The binder is a nanobody, and its target is an SCP2 domain-containing protein from an unclassified Achromatium, possibly just one domain of it.

Target: MPYTRSCVSHYLTLPMQLLPQEVRYKIAAQILNMIFHKERNQGDLDFLENHQVRIALADANLDVLITLKNRQIYPITKDETPELTISGTIYDYLLLIAGREDPDTLFFQRRLSMQGDTGLGVHLKNFLAAIDYTTLPLGNFIQPTVNKGLSFYEWLM

Starting design: QVQLQESGGGLVQAGGSLRLSCAASERTSSSYVVGWFRQGPGKEREFAAAITGSRDRTYYADSVKGRFTISRDNDKNTVYLQMNSLKPDDTAVYYCAALHFGDLSGGTPDSDYKYWGQGTQVTVSS

Predicted starting complex, target first:
Amino acid sequence: MPYTRSCVSHYLTLPMQLLPQEVRYKIAAQILNMIFHKERNQGDLDFLENHQVRIALADANLDVLITLKNRQIYPITKDETPELTISGTIYDYLLLIAGREDPDTLFFQRRLSMQGDTGLGVHLKNFLAAIDYTTLPLGNFIQPTVNKGLSFYEWLM
Amino acid sequence: QVQLQESGGGLVQAGGSLRLSCAASERTSSSYVVGWFRQGPGKEREFAAAITGSRDRTYYADSVKGRFTISRDNDKNTVYLQMNSLKPDDTAVYYCAALHFGDLSGGTPDSDYKYWGQGTQVTVSS
């Protein structure tokens, strides 16, 4: 069977998919809090305060519904309708956080997509465009893992 | 509601240049993707160029890449399409279109765009 990014993404995320939703959502929120620690504390994410955003990994059929309270990202495990949904593949999200691809390009090419509240969407897109990706707290192990993940996906196609 | 008005069309000899303008009735700064589409005689409307986002990223159809340049003047709420090295095949009605950045699901199909100008005729004589 040929290796595809979608097929590989499914297998790589199987352990996460087997966890209860509540656990998956808490893990996802913690990862997001860690990645955007600086931006949260600077108030750059305050536009999310009390808003509901769904982040979806389309190639792994995984998502998380989140909100912001007091500059901290929390998961929403209740069945609530998101005000905004952002969707993309793991590879394209990795390109984004590594600073290897411009968010405007990813949205234009439909590699990342958004649906829902227009104003919230503009704020989120502007936030993503304003990040200095060289300063993200991807540390000694997260950044190499992101880089290795990107190299692996690029080898596949 | 955004209203768009194209200008700058006309008759030009092959090899010549024209600059199209798309003026918006409201501020369209970085909140909108602005695209140019064209419809030649007996052809379907096709994507030509677009400019997006707060970073003014530009995209071009292969048929115009290297000859057309899209740019934006946010202070004037105007997007320009500089068309150089024009060919008779570039003859078309050129439409300016806009899509709110938050609603974006792509940028090349004309069905992605909500707001449209009435078009301006460009005719390139051989």

The structures and binding effects here, however plausible, are computed rather than measured. Numbering runs sequentially along each chain, not by an antibody scheme.

The nanobody starts out gathered around F108, on a helix of the target. Framework F47, A50 and Y59 of CDR2, and T108 of CDR3 pack against that ring, and binder G107 hydrogen-bonds to it backbone to backbone. Binder Y59 also hydrogen-bonds to target T105, while F101 rests on target K125. Salt bridges join binder R55 and R57 to target D102, and binder D112 to target R110. Each design is compared with the template, the best design so far.

## Design 1: T108W and D112Y

With T108W and D112Y, both in CDR3, predicted binding decreases. The template uses T108 to pack on target F108 and D112 to pair with target R110. Tyrosine cannot keep that salt bridge, and tryptophan adds considerable bulk, but the variant has no reliable pose to show which matters.

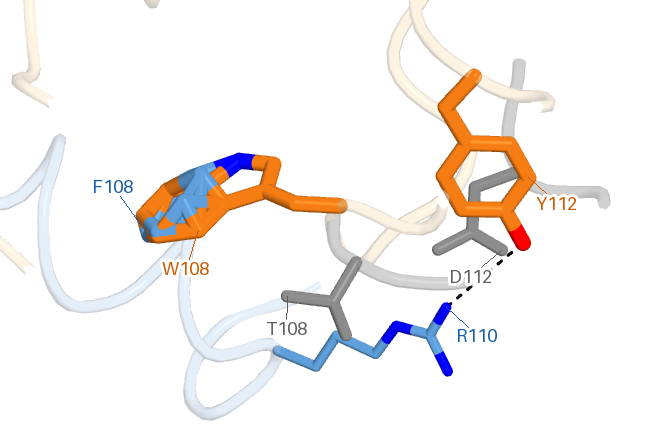
T108W and D112Y near target F108 and R110, with old side chains gray, new ones orange and target residues blue. The close-ups each come from a single predicted structure, whose polar contacts are dashed; some don't hold up in repeat predictions, and the text doesn't count them.

## Design 2: G102M

After G102M in CDR3, the binder is predicted to bind tighter. Glycine only grazes target T118 and V122, whereas methionine lies across target M114, Q115, G116, T118 and G121. A long, flexible, nonpolar side chain probably covers surface that glycine leaves bare.

The pose shifts too. Binder V33 reaches target F108 and binder F101 reaches target F107, while F47's packing, R55's salt bridge and Y59's bond to the target backbone drop away. This becomes the template.

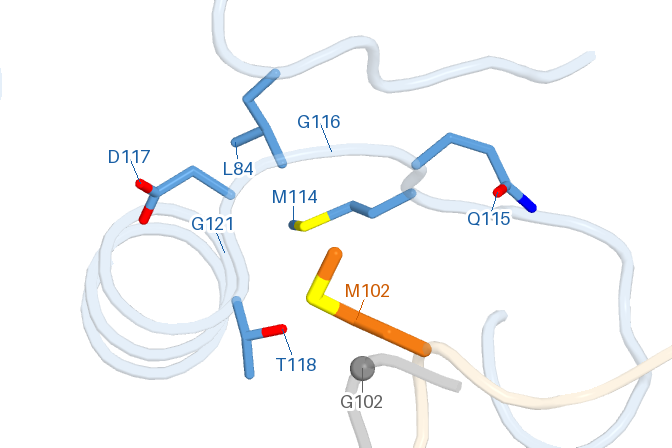
G102M with target M114, Q115, G116, T118 and G121, the earlier binder overlaid on the variant's pose.

## Design 3: L99Y and M102S

Carrying L99Y and M102S in CDR3, the binder is predicted to bind far worse than the template. No convincing pose emerges. Serine is too short to reproduce methionine's packing on the target's M114 to G121 stretch. L99 has no steady target contact, but a tyrosine there could disturb the loop, so either swap may contribute.

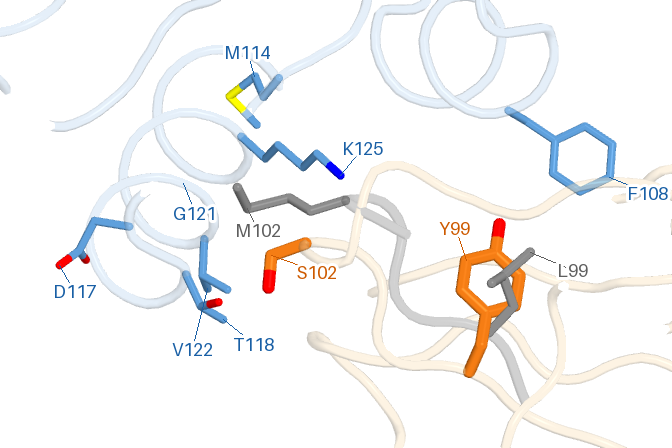
L99Y and M102S with target M114, T118, G121 and V122.

## Design 4: H100Y

H100Y in CDR3 is expected to make a poorer binder than the template. Histidine skims target T118 and V122; tyrosine packs on both and hydrogen-bonds to the T118 backbone. However, binder F101 comes off target F107, and binder R55 loses a backbone hydrogen bond to target D104. The larger ring may win its own contacts at its neighbour's expense.

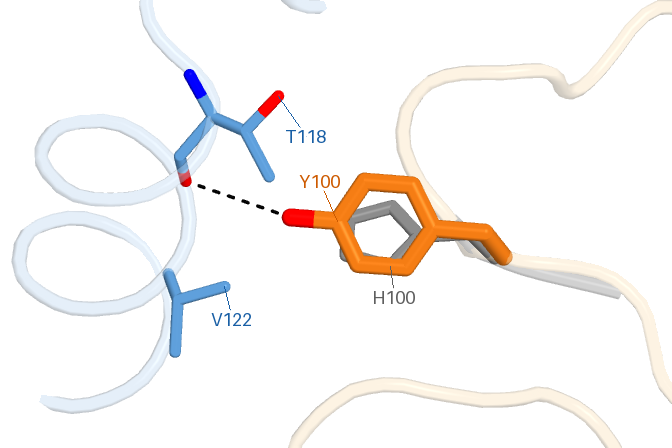
H100Y beside target T118 and V122.

## Design 5: R57N and F101E

Predicted binding falls sharply with R57N in CDR2 and F101E in CDR3. In the template, R57 forms a salt bridge with target D102, and F101 sits among target F107, M114, G121, V122 and K125. The variant cannot be placed with confidence. Putting a carboxylate in that largely nonpolar pocket looks costly, though the salt bridge goes at the same time.

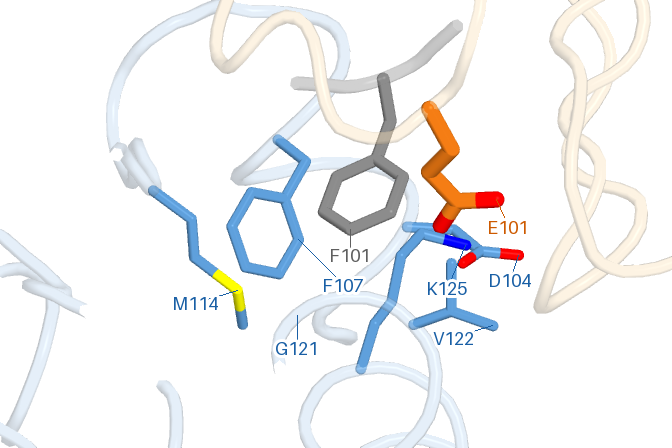
F101E overlaid on the template's pose, with target F107, M114, G121, V122 and K125.

## Design 6: F101H

After F101H alone, the binder is predicted to bind far more loosely. Again the pose is uncertain, and this time a single swap is responsible. Histidine keeps a flat ring but is smaller and more polar than phenylalanine. I infer that the pocket lined by target F107, M114 and V122 needs a well-fitting hydrophobic group, and that aromatic character alone is not enough.

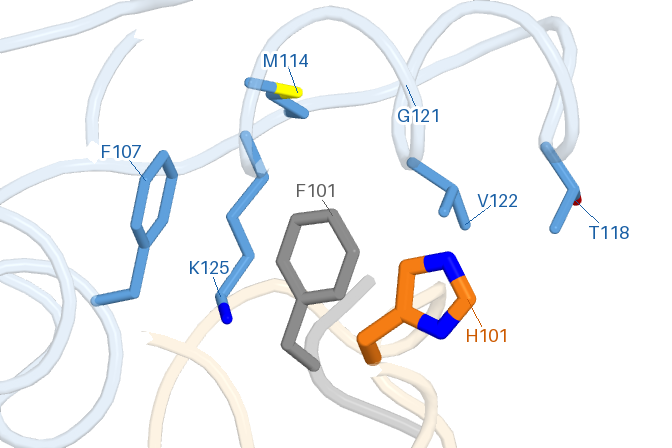
F101H overlaid on the template's pose, among target F107, M114, V122 and K125.

## Design 7: G106D and T108Y

Carrying G106D and T108Y in CDR3, the binder is expected to bind better than the template. Binder T108, which by now only brushes target R110, becomes a tyrosine that packs on target F108. Binder position 106 goes from no steady contact to a light touch on the same ring.

Backbone hydrogen bonds form from binder L104 to target R110 and from binder G107 to target F108, although M102 slips off target G121. Ring-on-ring packing is an attractive explanation, but the aspartate could also be shaping the loop. Both swaps enter the template.

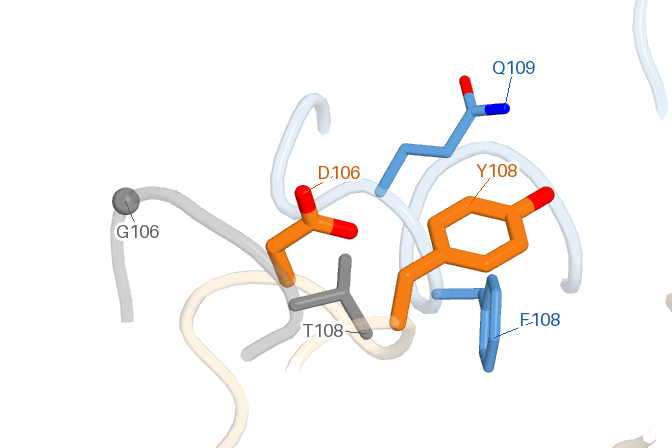
G106D and T108Y with target F108 and Q109, the earlier binder overlaid on the variant's pose.

## Design 8: T52I

With T52I in CDR2, the prediction is a poorer binder than the template. Threonine packs on target F108, and isoleucine keeps that contact while adding target D104. Pressing a nonpolar group against a carboxylate, with no hydroxyl to offer it, may cost more than the extra packing returns.

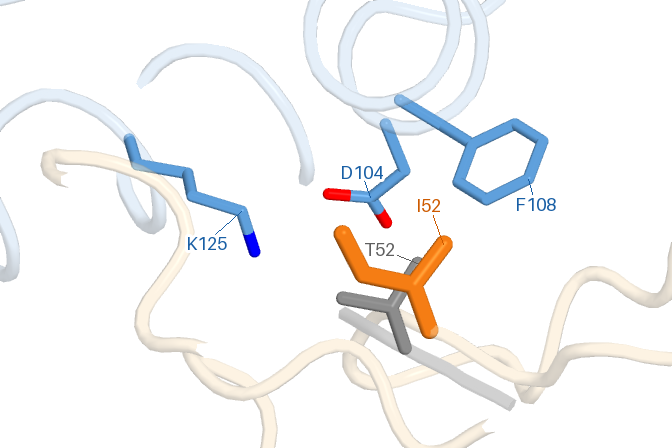
T52I with target D104, F108 and K125.

## Design 9: S105N

For S105N in CDR3, predicted binding is essentially unchanged. Serine and asparagine both make only glancing contact with target Q109 and R110. One small polar residue replaces another, apparently with little consequence, and the template stays.

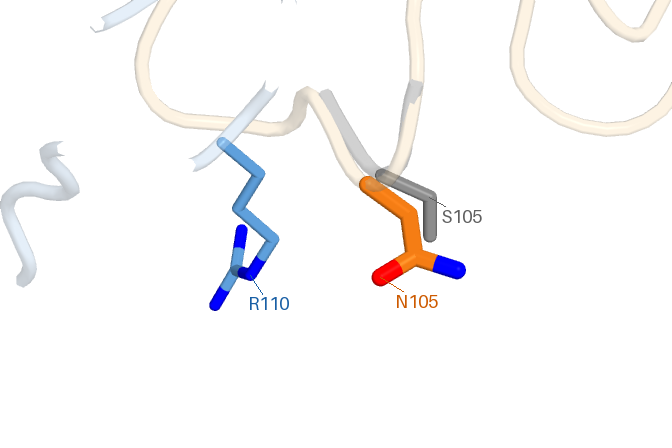
S105N beside target R110.

## Design 10: S105N and P109S

After S105N and P109S together in CDR3, the binder is expected to bind tighter. Binder N105 now packs on target R110, where serine only brushed it, while binder position 109 has no steady target contact before or after. Since S105N alone makes no clear difference, P109S seems to matter, by itself or in combination. Removing proline's backbone restraint may let the loop settle against the target. Both swaps are carried forward.

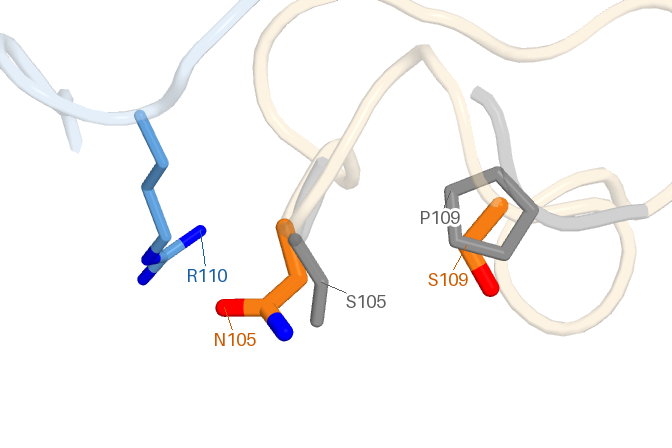
S105N and P109S with target R110.

## Design 11: R57T

Carrying R57T in CDR2, the binder is predicted to bind much like the template. Arginine packs on target D102 and D104 and forms a salt bridge with D102. Threonine hydrogen-bonds to both aspartates and still packs on D104, while binder F47 loses contact with target F108. A short polar group can apparently stand in for the charge here, but the template keeps its arginine.

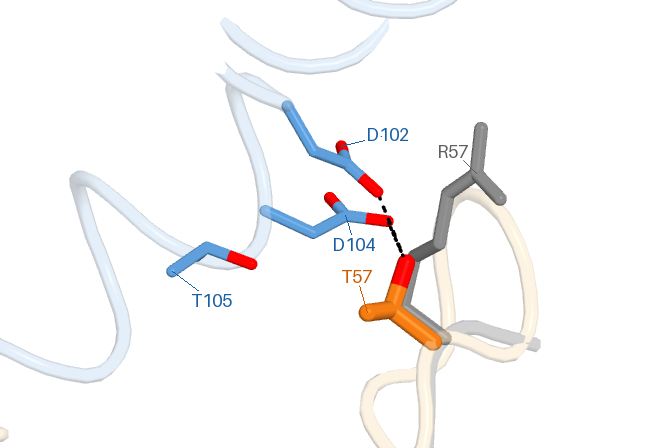
R57T with target D102, D104 and T105.

## Design 12: L99I and L104V

L99I and L104V in CDR3 are predicted to give a better binder than the template. Binder position 99 still makes no steady target contact, and V104 does what leucine did, packing on target F108 and hydrogen-bonding through its backbone to target R110. Binder R57 trades its salt bridge with target D102 for a hydrogen bond to target T105.

These contacts do not really explain the gain, though beta-branched side chains might stiffen the loop. The pair joins the template.

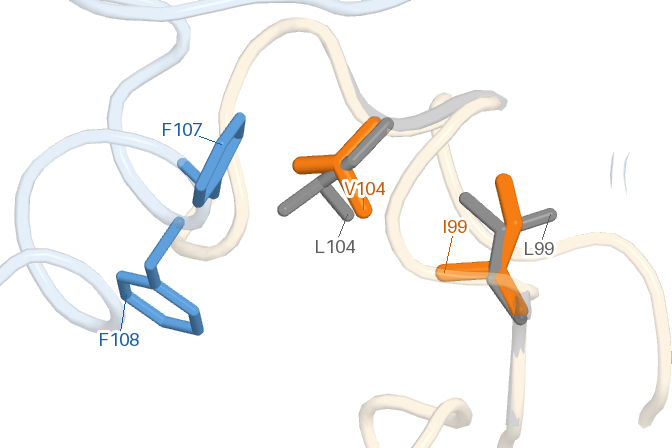
L99I and L104V with target F107 and F108.

## Design 13: R57S and F101L

With R57S in CDR2 and F101L in CDR3, computed binding drops steeply. Serine hydrogen-bonds to target D102 in place of arginine's contacts with target D104 and T105. Leucine makes a backbone hydrogen bond to target K125 but loses phenylalanine's packing throughout the pocket, and binder V104 loses its bond to target R110. Given that threonine is tolerated at binder position 57, I suspect the leucine, though this pair cannot settle it.

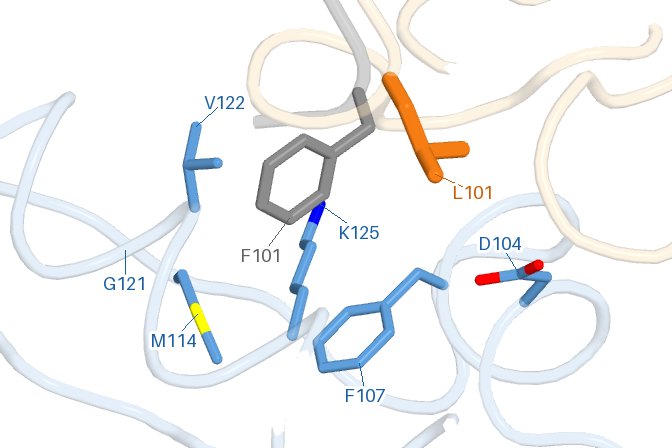
F101L with target F107, M114, G121, V122 and K125.

## Design 14: S30W and S54W

After S30W in CDR1 and S54W in CDR2, the binder is predicted to bind more loosely. Both serines sit at the rim, lightly touching the target around K125 and N126. Binder W30 makes a backbone hydrogen bond to K125 and W54 packs on N126, but binder R55 no longer packs on target A129. Such large rings may be a poor match for this polar edge.

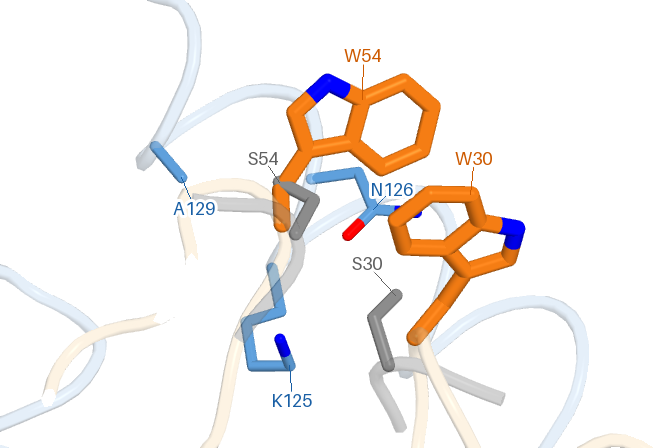
S30W and S54W with target K125, N126 and A129.

## Design 15: F101Y and G107D

Carrying F101Y and G107D in CDR3, the binder is predicted to bind far worse than the template. There is no trustworthy pose to inspect. Tyrosine would bring a hydroxyl into the nonpolar pocket around target F107 and M114. Aspartate would add bulk and charge where glycine's backbone bonds to target F108. Either could be disruptive.

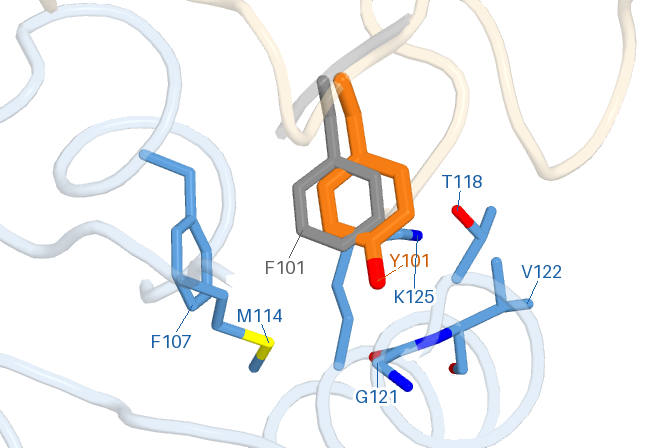
F101Y overlaid on the template's pose, with target F107, M114, V122 and K125.

## Design 16: G107D and Y108R

G107D and Y108R in CDR3 are expected to make a much poorer binder than the template. Binder D107 packs on target F108 but lacks glycine's backbone hydrogen bond, and binder R108 finds no steady contact where tyrosine packed on that ring. Binder V104 also leaves target F108, and binder R57 and Y59 each lose a hydrogen bond to target T105. Together, the charged residues seem to loosen the whole modelled grip on this helix.

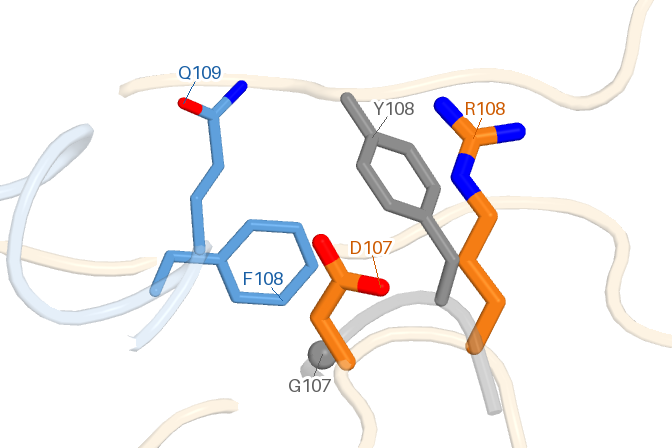
G107D and Y108R with target F108 and Q109.

## Design 17: H100I and F101L

Predicted binding decreases greatly with H100I and F101L in CDR3. Isoleucine gives up histidine's packing on target T118 and just grazes target V122. Leucine contacts target D104, F107 and K125 but no longer reaches M114, G121 or V122, and binder V104 again loses its bond to target R110. Leucine appears to fill the pocket incompletely, although the two swaps cannot be separated.

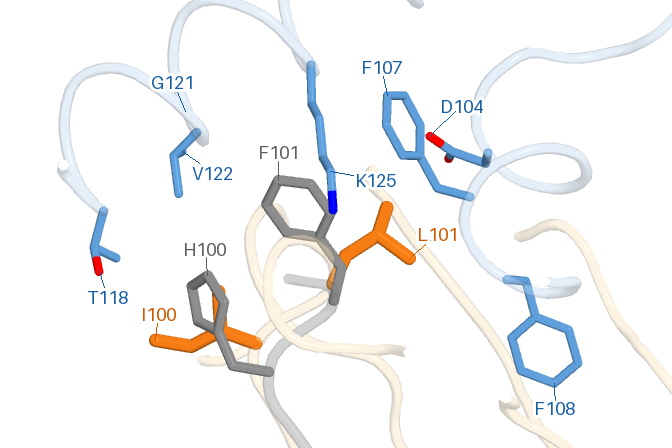
H100I and F101L with target D104, F107, T118, V122 and K125.

## Design 18: R57Y and G107R

After R57Y in CDR2 and G107R in CDR3, the binder is expected to bind far more weakly. The template's R57 packs on target D104 and hydrogen-bonds to target T105, while G107 holds the backbone of target F108. Arginine may simply not fit in glycine's place, but with no dependable pose and a second swap present, that remains a guess.

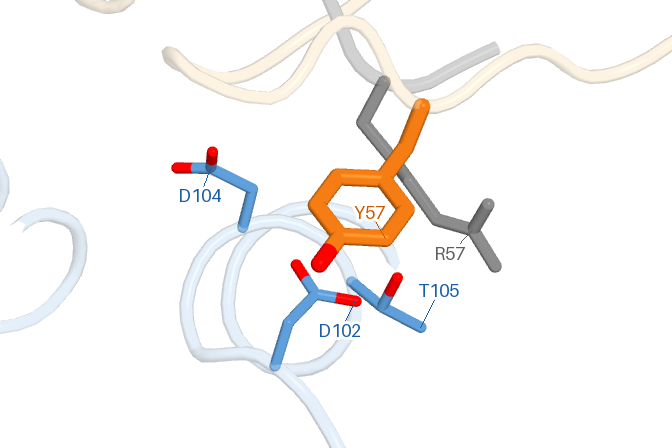
R57Y with target D102, D104 and T105.

## What the target wants

The best design overall is design 12, which carries L99I, G102M, L104V, S105N, G106D, T108Y and P109S. It is predicted to bind far better than the starting design, with a confidently modelled interface.

Final design: QVQLQESGGGLVQAGGSLRLSCAASERTSSSYVVGWFRQGPGKEREFAAAITGSRDRTYYADSVKGRFTISRDNDKNTVYLQMNSLKPDDTAVYYCAAIHFMDVNDGYSDSDYKYWGQGTQVTVSS

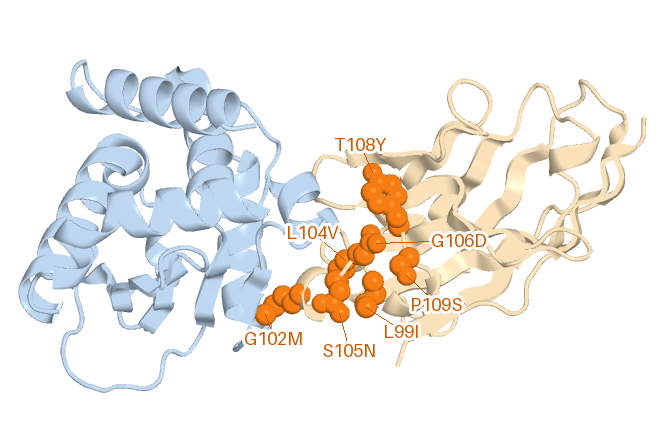
The whole final complex, with the target pale blue, the binder pale orange and side chains that differ from the start as orange spheres.

The predictions favor a binder that holds two neighbouring patches. One is target F108, enclosed by the nonpolar and aromatic side chains of binder V33, F47, A50, Y59, V104 and Y108. Backbone hydrogen bonds from binder G107 to target F108 and from binder V104 to target R110 secure CDR3 there. Glycine is the safe choice at binder position 107, since every replacement, always tried with another swap, is predicted to bind far worse.

The other patch is the pocket formed by target F107, M114, G121, V122 and K125. The predictions favor phenylalanine at binder position 101 to fill it, with a long nonpolar methionine at 102 covering target M114, Q115 and T118, and histidine retained at 100.

Around the edge, they favor polar partners: binder R55 for target D102, Y59 for target T105, N105 for target R110, and arginine or threonine at binder position 57 near target D104. The things to avoid are replacing binder F101, putting charge at binder positions 107 and 108 together, and adding hydrophobic bulk at the polar rim, where new contacts come with weaker predicted binding.